# Substitutions in an antibody Fv against a Kazal-like domain

The target was a Kazal-like domain-containing protein from Neopterygii.

Target sequence: MWNFTQLTFVLLSVAVLARGASLPDGTTEADCSQYSMPMCPRNYEPVCGSDGTSYSNECMLCFENMEQKSDVHIRRKGEC

Starting Fv, with heavy (HC) and light (LC) chains each numbered sequentially: VH: QITLKESGPTLVKPTQTLTLTCTFSGFSSPISGISASWIRQPPGKALEWLASINWENEKYYNPSLKSRLTVTKDTSKNQVVLTMTNMDPVDTATYYCAREIIYFFKSWGQGTLVTVSS VL: DIQMTQSPSSLSTSVGDRVTITCRASQDIDIPVAWYQQKPGKAPKLLIYDARFLRSGVASRFSGSGSGTDFTFTISSLQPEDVATYFCQQTYDPRATFGQGTKLEIK

Folding the sequences together gives this model.
């Protein structure tokens, strides 16, 4: 419902991304706003990235996106 | 993409003080949020960590070298500076700066060889 | 200080062979171990963090395992471009320490 058209979504998708919203391809945006990067906790709560890489936690995925200026999403919880 | 580059003298005489500068580029925010480290490698030998300075300006030093080392961060110039006093020929090494993420070194500069000889 | 003892110091093997390098910590450090590849004249490159997690963009033939004191780095099928020196590092303590390195060659 609230993610309607591709055009209006360019402006609004940033605000939705911070809450783990589902994307059209079935992946989920990581909630990167909760982390004080580059400081990541060492907790083990793995996520499988849309790039096929396993990350030890969501913060590490967020950090790689920041470093590489990439847009890797969460394909699922757990390792790939 | 974040890049790091070491600069400073390549030849130093024994007893002199070495000053090396690591310049960060290719990022959107000041280096105040960056944890950085200095690591050296004598030719053909293992890596030896020297010092780190984190995003809160907390400083950590290799205990065996602590009396000779000072690390500082200059956020206005996007630089991290290492000073090492009383240089000796055994300190001849390639000196790297690196970006630190929870104690591992994700991005490294190209390194600069510093030779200490008479 | 936490010491990392790496073995072997050098290894010569054939393209396609499985390569195994080990690293032992002087105390139980759970999992925070990193593995680096260093080619001649180049800076080290991080391959693996927290014992088994590949850095994004690293080839899947590289893997790591272990916990506690014993850690293993594996190349499942050696390629010519894998000729390098490999280092482990404990990332448990902010005062980083490295293994002495393993020089890998193709015979």

All structures and outcomes here were predicted computationally, and none was measured.

## Step 1: LC Pro32→Phe

LC Pro32→Phe, in CDR-L1, was predicted to make the Fv a more potent binder. The starting design could not be placed reliably on the target, whereas the variant settled with its new ring against target Arg42. An aromatic face suits arginine's flat guanidinium group and may have helped anchor the loop. This variant became the baseline.

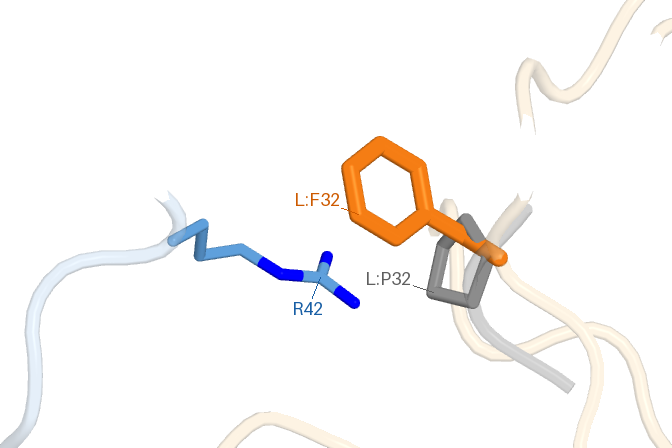
LC Pro32→Phe beside target Arg42, with the old side chain in gray, the new one in orange and the target in blue. Dashes in these pictures mark polar contacts in a single prediction; some don't hold up in repeat predictions, and the text doesn't count them.

## Step 2: LC Phe53→Thr

The LC Phe53→Thr variant's affinity was estimated to be lower than the baseline's. In CDR-L2, the phenylalanine had lain against target Tyr44, Pro46, Ser54, Tyr55, Ser56 and Glu79. Threonine was probably too small to cover that patch, and no dependable binding mode emerged. The phenylalanine stayed.

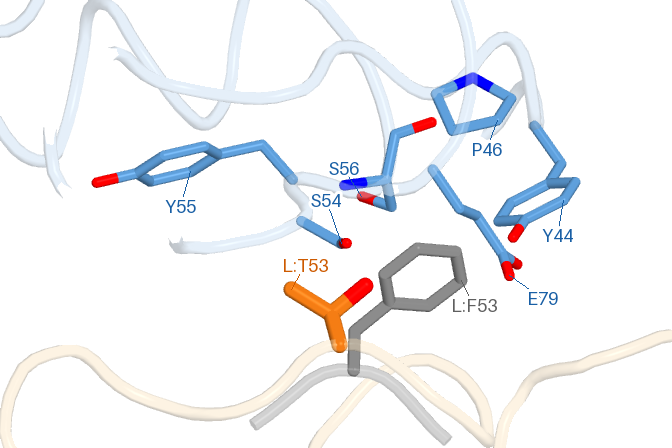
LC Phe53→Thr among target Tyr44, Pro46, Ser54, Tyr55, Ser56 and Glu79.

## Step 3: LC Phe32→Leu and LC Tyr49→Asn

Swapped into the baseline, LC Phe32→Leu and LC Tyr49→Asn impaired predicted binding. The pair removed the ring on target Arg42 and a framework tyrosine that had touched target Met60 and hydrogen-bonded to the backbone of target Ser56. The variant's placement was uncertain, and either loss could have been responsible. Neither substitution was kept.

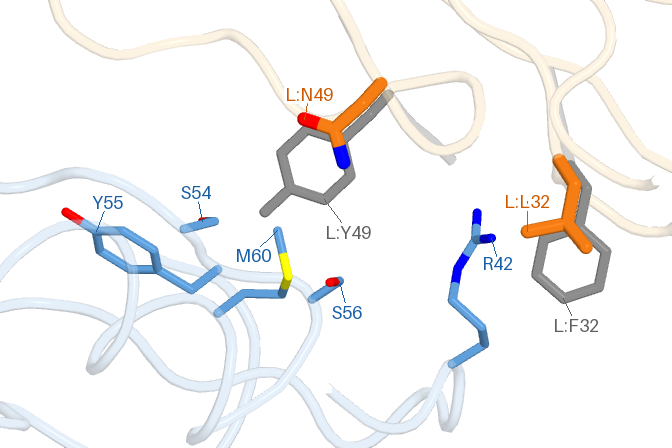
LC Phe32→Leu and LC Tyr49→Asn, with target Arg42, Ser56 and Met60.

## Step 4: HC Arg99→Asn and LC Phe53→Lys

Judged against the baseline, the modelled hold with HC Arg99→Asn and LC Phe53→Lys was far looser. The CDR-H3 arginine had rested on target Phe63 and formed a salt bridge with target Glu67, while the phenylalanine had covered the patch around target Tyr55. Disturbing both sites may explain why no reliable complex was found, though their effects could not be separated. The baseline stood.

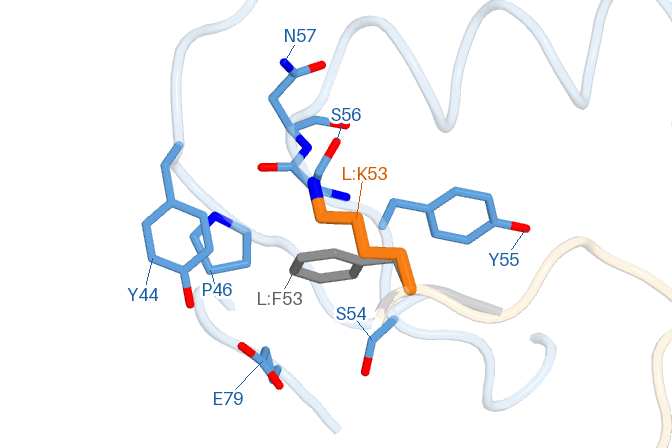
LC Phe53→Lys, superposed on the earlier design's pose, near target Tyr44, Pro46, Tyr55 and Glu79.

## Step 5: LC Tyr92→Asn

LC Tyr92→Asn left the Fv's predicted potency about the same. Both residues at this CDR-L3 position only grazed target Arg42, so the ring apparently contributed little. The substitution was not carried forward.

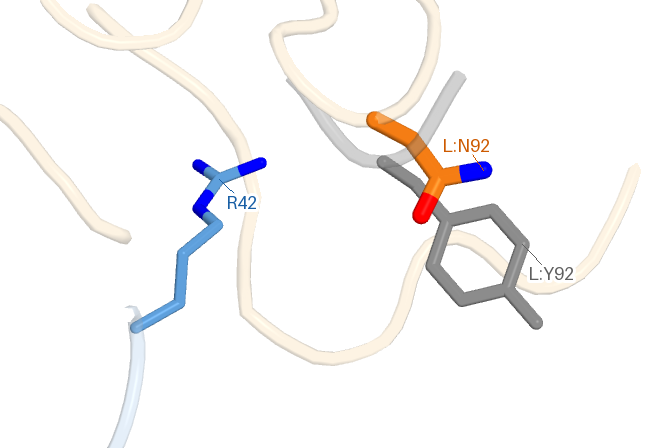
LC Tyr92→Asn next to target Arg42.

## Step 6: HC Tyr103→Lys

With HC Tyr103→Lys, estimated affinity was close to the baseline's. The CDR-H3 tyrosine had scarcely reached target Arg42, and lysine put a like charge near it. Two new contacts may have offset any repulsion: HC Ile102 met target Cys40, and LC Ser56 hydrogen-bonded to target Asp51. The tyrosine was retained.

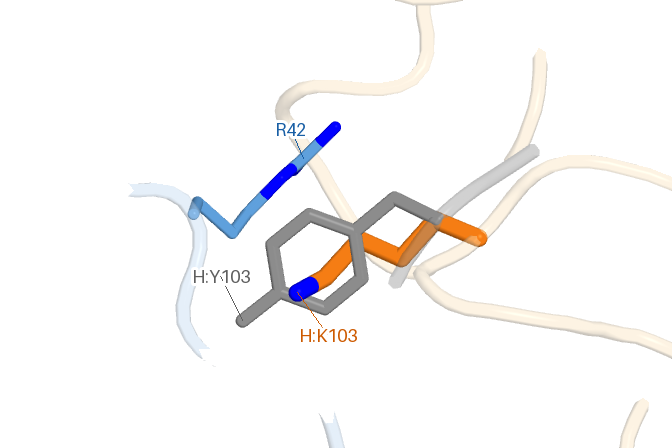
HC Tyr103→Lys near target Arg42.

## Step 7: LC Thr91→Gln

Introducing LC Thr91→Gln in CDR-L3 did not appreciably alter computed binding. Threonine had hydrogen-bonded to target Arg42 through both backbone and side chain, and glutamine kept only the backbone bond. In possible compensation, HC Tyr103 and the backbone of LC Tyr92 engaged that arginine, and LC Asp50 met target Ser56. The baseline was unchanged.

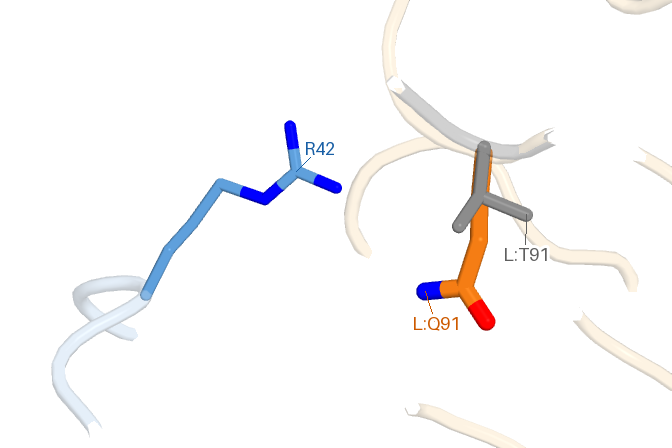
LC Thr91→Gln beside target Arg42.

## Step 8: HC Ile102→Trp

Compared with the baseline, HC Ile102→Trp gave a firmer predicted hold. Isoleucine at this CDR-H3 position had contacted only target Arg42. Tryptophan spread across target Cys40, Pro41, Arg42 and Met60, hydrogen-bonded to the cysteine's backbone, and bonded to the arginine through its own backbone. LC Ser56 also reached target Glu64. The indole, a broad nonpolar surface with one hydrogen-bond donor, seemed well matched to this target loop. The variant became the baseline.

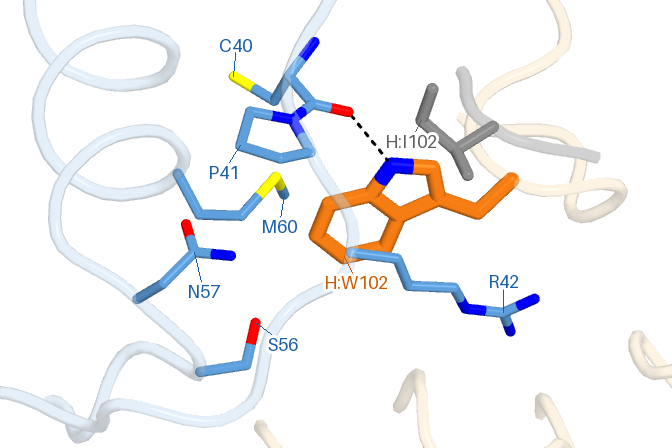
HC Ile102→Trp with target Cys40, Pro41, Arg42 and Met60.

## Step 9: LC Arg52→Met

LC Arg52→Met rendered the Fv neither more nor less potent in the prediction. The CDR-L2 arginine had leaned on target Tyr44, hydrogen-bonded to it and formed a salt bridge with target Glu79. Methionine merely rested against that glutamate, which LC Phe53 no longer touched. The contacts did not explain why these losses cost so little. Arginine remained.

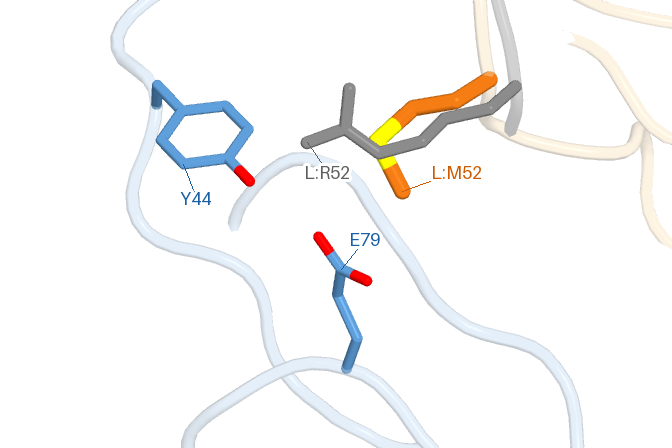
LC Arg52→Met with target Tyr44 and Glu79.

## Step 10: HC Ile101→Trp and LC Phe32→Leu

Affinity with HC Ile101→Trp and LC Phe32→Leu was estimated to be far below the baseline's. The CDR-H3 isoleucine had touched target Phe63 alone, and tryptophan added target Pro38, Met39, Cys40 and Met60. The leucine still met target Arg42. However, HC Arg99 came off target Phe63, and LC Tyr49 lost its packing and hydrogen bond with target Ser56. The indole may have crowded its neighbours, leucine may have been a poor replacement for the ring, or both. The pair was dropped.

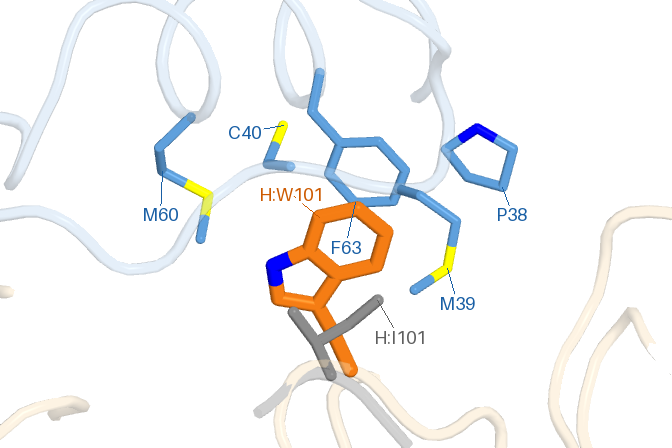
HC Ile101→Trp among target Pro38, Met39, Cys40, Met60 and Phe63.

## Step 11: LC Phe53→Ser

Placed in the baseline, LC Phe53→Ser severely impaired modelled binding. Of the broad patch the ring had covered, serine only brushed target Tyr44 and Ser56. LC Arg52 lost its hydrogen bond and salt bridge, and LC Tyr49 switched its bond from the backbone of target Ser56 to the side chain. As with threonine, a small polar residue seemed unable to fill the site, and phenylalanine was kept.

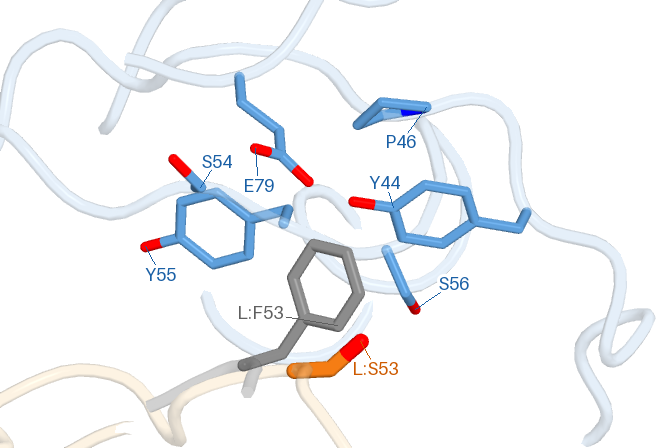
LC Phe53→Ser with target Tyr44, Pro46, Ser54, Tyr55, Ser56 and Glu79.

## Step 12: LC Thr91→Ile

The LC Thr91→Ile variant's computed grip was looser than the baseline's. The backbone bond to target Arg42 survived and LC Ser56 gained a bond to target Asp51, but the hydroxyl's bond to the arginine was gone. Glutamine had lost it too without penalty, so the cost may have come from putting a nonpolar group beside the charge, without the compensating contacts seen then. Threonine stayed.

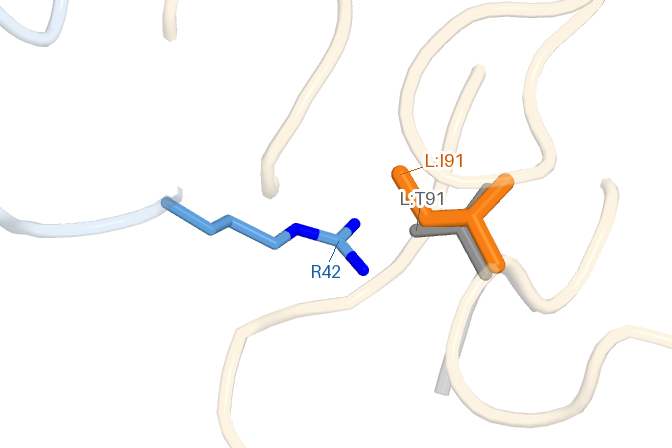
LC Thr91→Ile next to target Arg42.

## Step 13: HC Phe104→Val

HC Phe104→Val was predicted to make the Fv less potent. The CDR-H3 phenylalanine had only skimmed target Met60, and valine made no consistent contact. Despite some gains elsewhere in the heavy chain, HC Trp102 lost its packing against target Cys40, Pro41 and Met60. The phenylalanine, which was retained, probably helped hold that tryptophan in position.

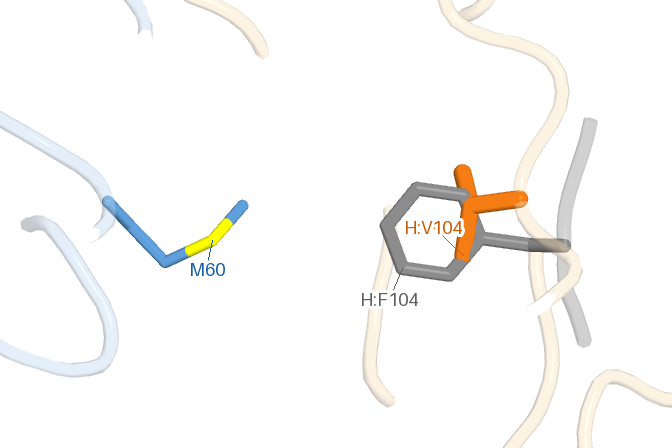
HC Phe104→Val near target Met60.

## Step 14: HC Lys106→Arg

The HC Lys106→Arg variant's affinity was estimated to exceed the baseline's. The CDR-H3 lysine had lain on target Phe63 and formed salt bridges with Glu64 and Glu67 on the target helix. Arginine preserved all of this and also packed against target Glu67, plausibly because its wider charged group fitted the acidic face more closely. It was carried forward.

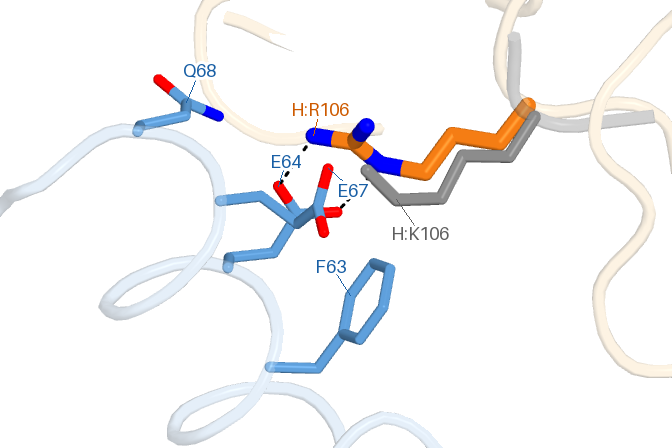
HC Lys106→Arg with target Phe63, Glu64, Glu67 and Gln68.

## Step 15: HC Ile101→Thr

Swapped into the new baseline, HC Ile101→Thr weakened predicted binding. Isoleucine had sat against target Phe63, which threonine hardly reached. LC Arg55 gained a salt bridge with target Glu64, but HC Arg106 stopped packing against target Glu67 and LC Phe53 left target Pro46. The position appeared to need nonpolar bulk, and threonine was not kept.

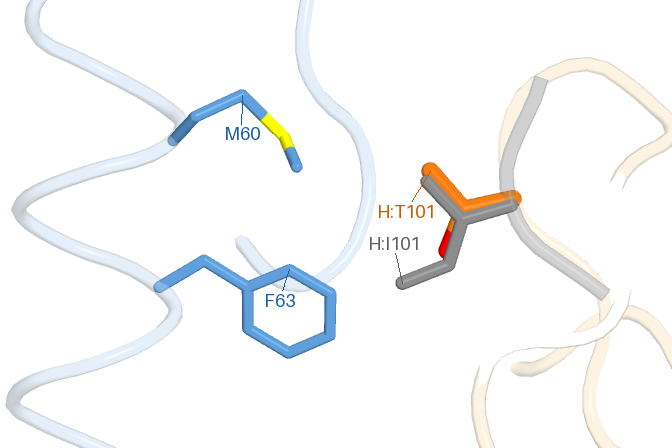
HC Ile101→Thr beside target Met60 and Phe63.

## Step 16: HC Trp102→Asn

Relative to the baseline, HC Trp102→Asn loosened the modelled hold. Asparagine kept the hydrogen bonds to target Cys40 and Arg42 and added a backbone bond to target Pro38, but gave up target Pro41 and Met60. Among other shifts, HC Arg106 lost its salt bridge with target Glu67. Hydrogen bonds apparently could not replace the indole's surface, and tryptophan stayed.

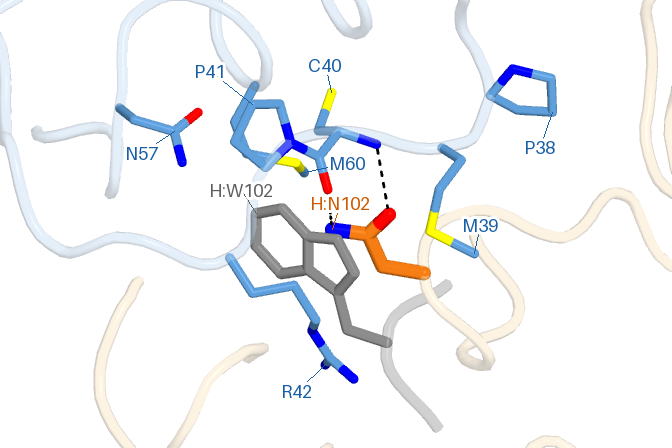
HC Trp102→Asn with target Pro38, Cys40, Pro41, Arg42 and Met60.

## Step 17: HC Gly33→Leu and HC Ile101→Phe

Together, HC Gly33→Leu and HC Ile101→Phe raised the Fv's predicted potency. In CDR-H1, glycine had made glancing contact with target Pro38 and Met39, whereas leucine settled on the proline. Phenylalanine kept isoleucine's contact with target Phe63 and added target Cys40 and Met60. HC Ser28 also engaged target Met66, and LC Ile31 met target Tyr44. Fuller nonpolar packing was a likely cause, though neither substitution was tested alone. Both were kept.

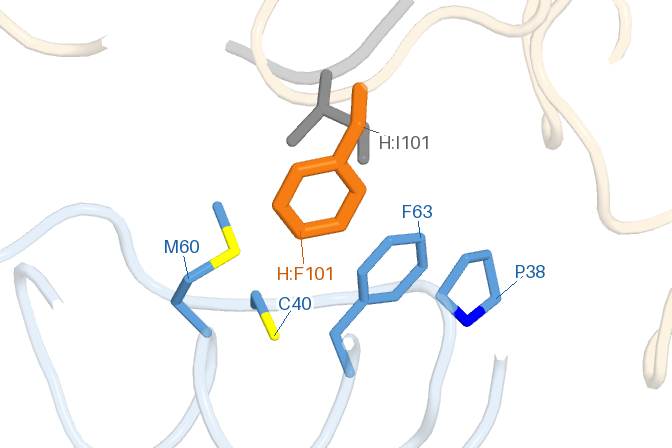
HC Ile101→Phe among target Pro38, Cys40, Met60 and Phe63.

## The resulting design and the target's preferences

The best design carried LC Pro32→Phe together with HC Gly33→Leu, Ile101→Phe, Ile102→Trp and Lys106→Arg. It was predicted to bind far better than the start, with a confidently modelled interface.

Final sequence: VH: QITLKESGPTLVKPTQTLTLTCTFSGFSSPISLISASWIRQPPGKALEWLASINWENEKYYNPSLKSRLTVTKDTSKNQVVLTMTNMDPVDTATYYCAREFWYFFRSWGQGTLVTVSS VL: DIQMTQSPSSLSTSVGDRVTITCRASQDIDIFVAWYQQKPGKAPKLLIYDARFLRSGVASRFSGSGSGTDFTFTISSLQPEDVATYFCQQTYDPRATFGQGTKLEIK

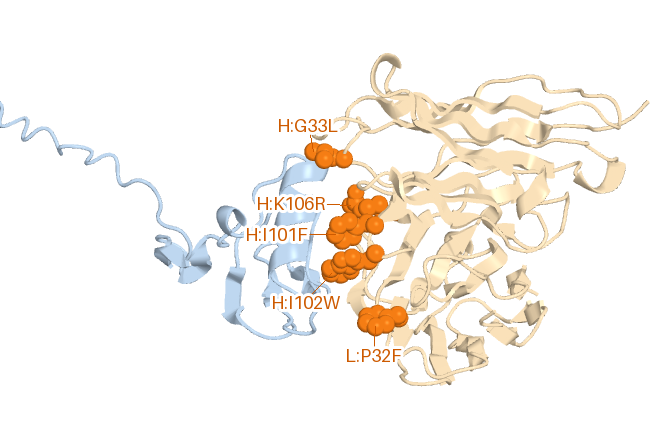
The final complex, with the target in pale blue, the Fv in pale orange and side chains that differ from the start as orange spheres.

The predictions favored aromatic side chains at three sites: LC Phe53 on the patch around target Tyr44 and Tyr55, HC Trp102 across target Cys40 to Arg42 and Met60, and LC Phe32 on target Arg42. That arginine was also best served by a polar residue at LC 91. Along the target helix, the favored design set HC Arg99 and Arg106 against the glutamates and a nonpolar residue at HC 101 against target Phe63, with phenylalanine there doing best when paired with HC Leu33.

The predictions disfavored small polar replacements at LC 53, HC 101 and HC 102, and shrinking HC Phe104, whose role seemed largely indirect. LC 52, LC 92 and HC 103 each tolerated the one substitution tried. Extra contacts did not guarantee better predicted binding, particularly when established ones were lost along the way.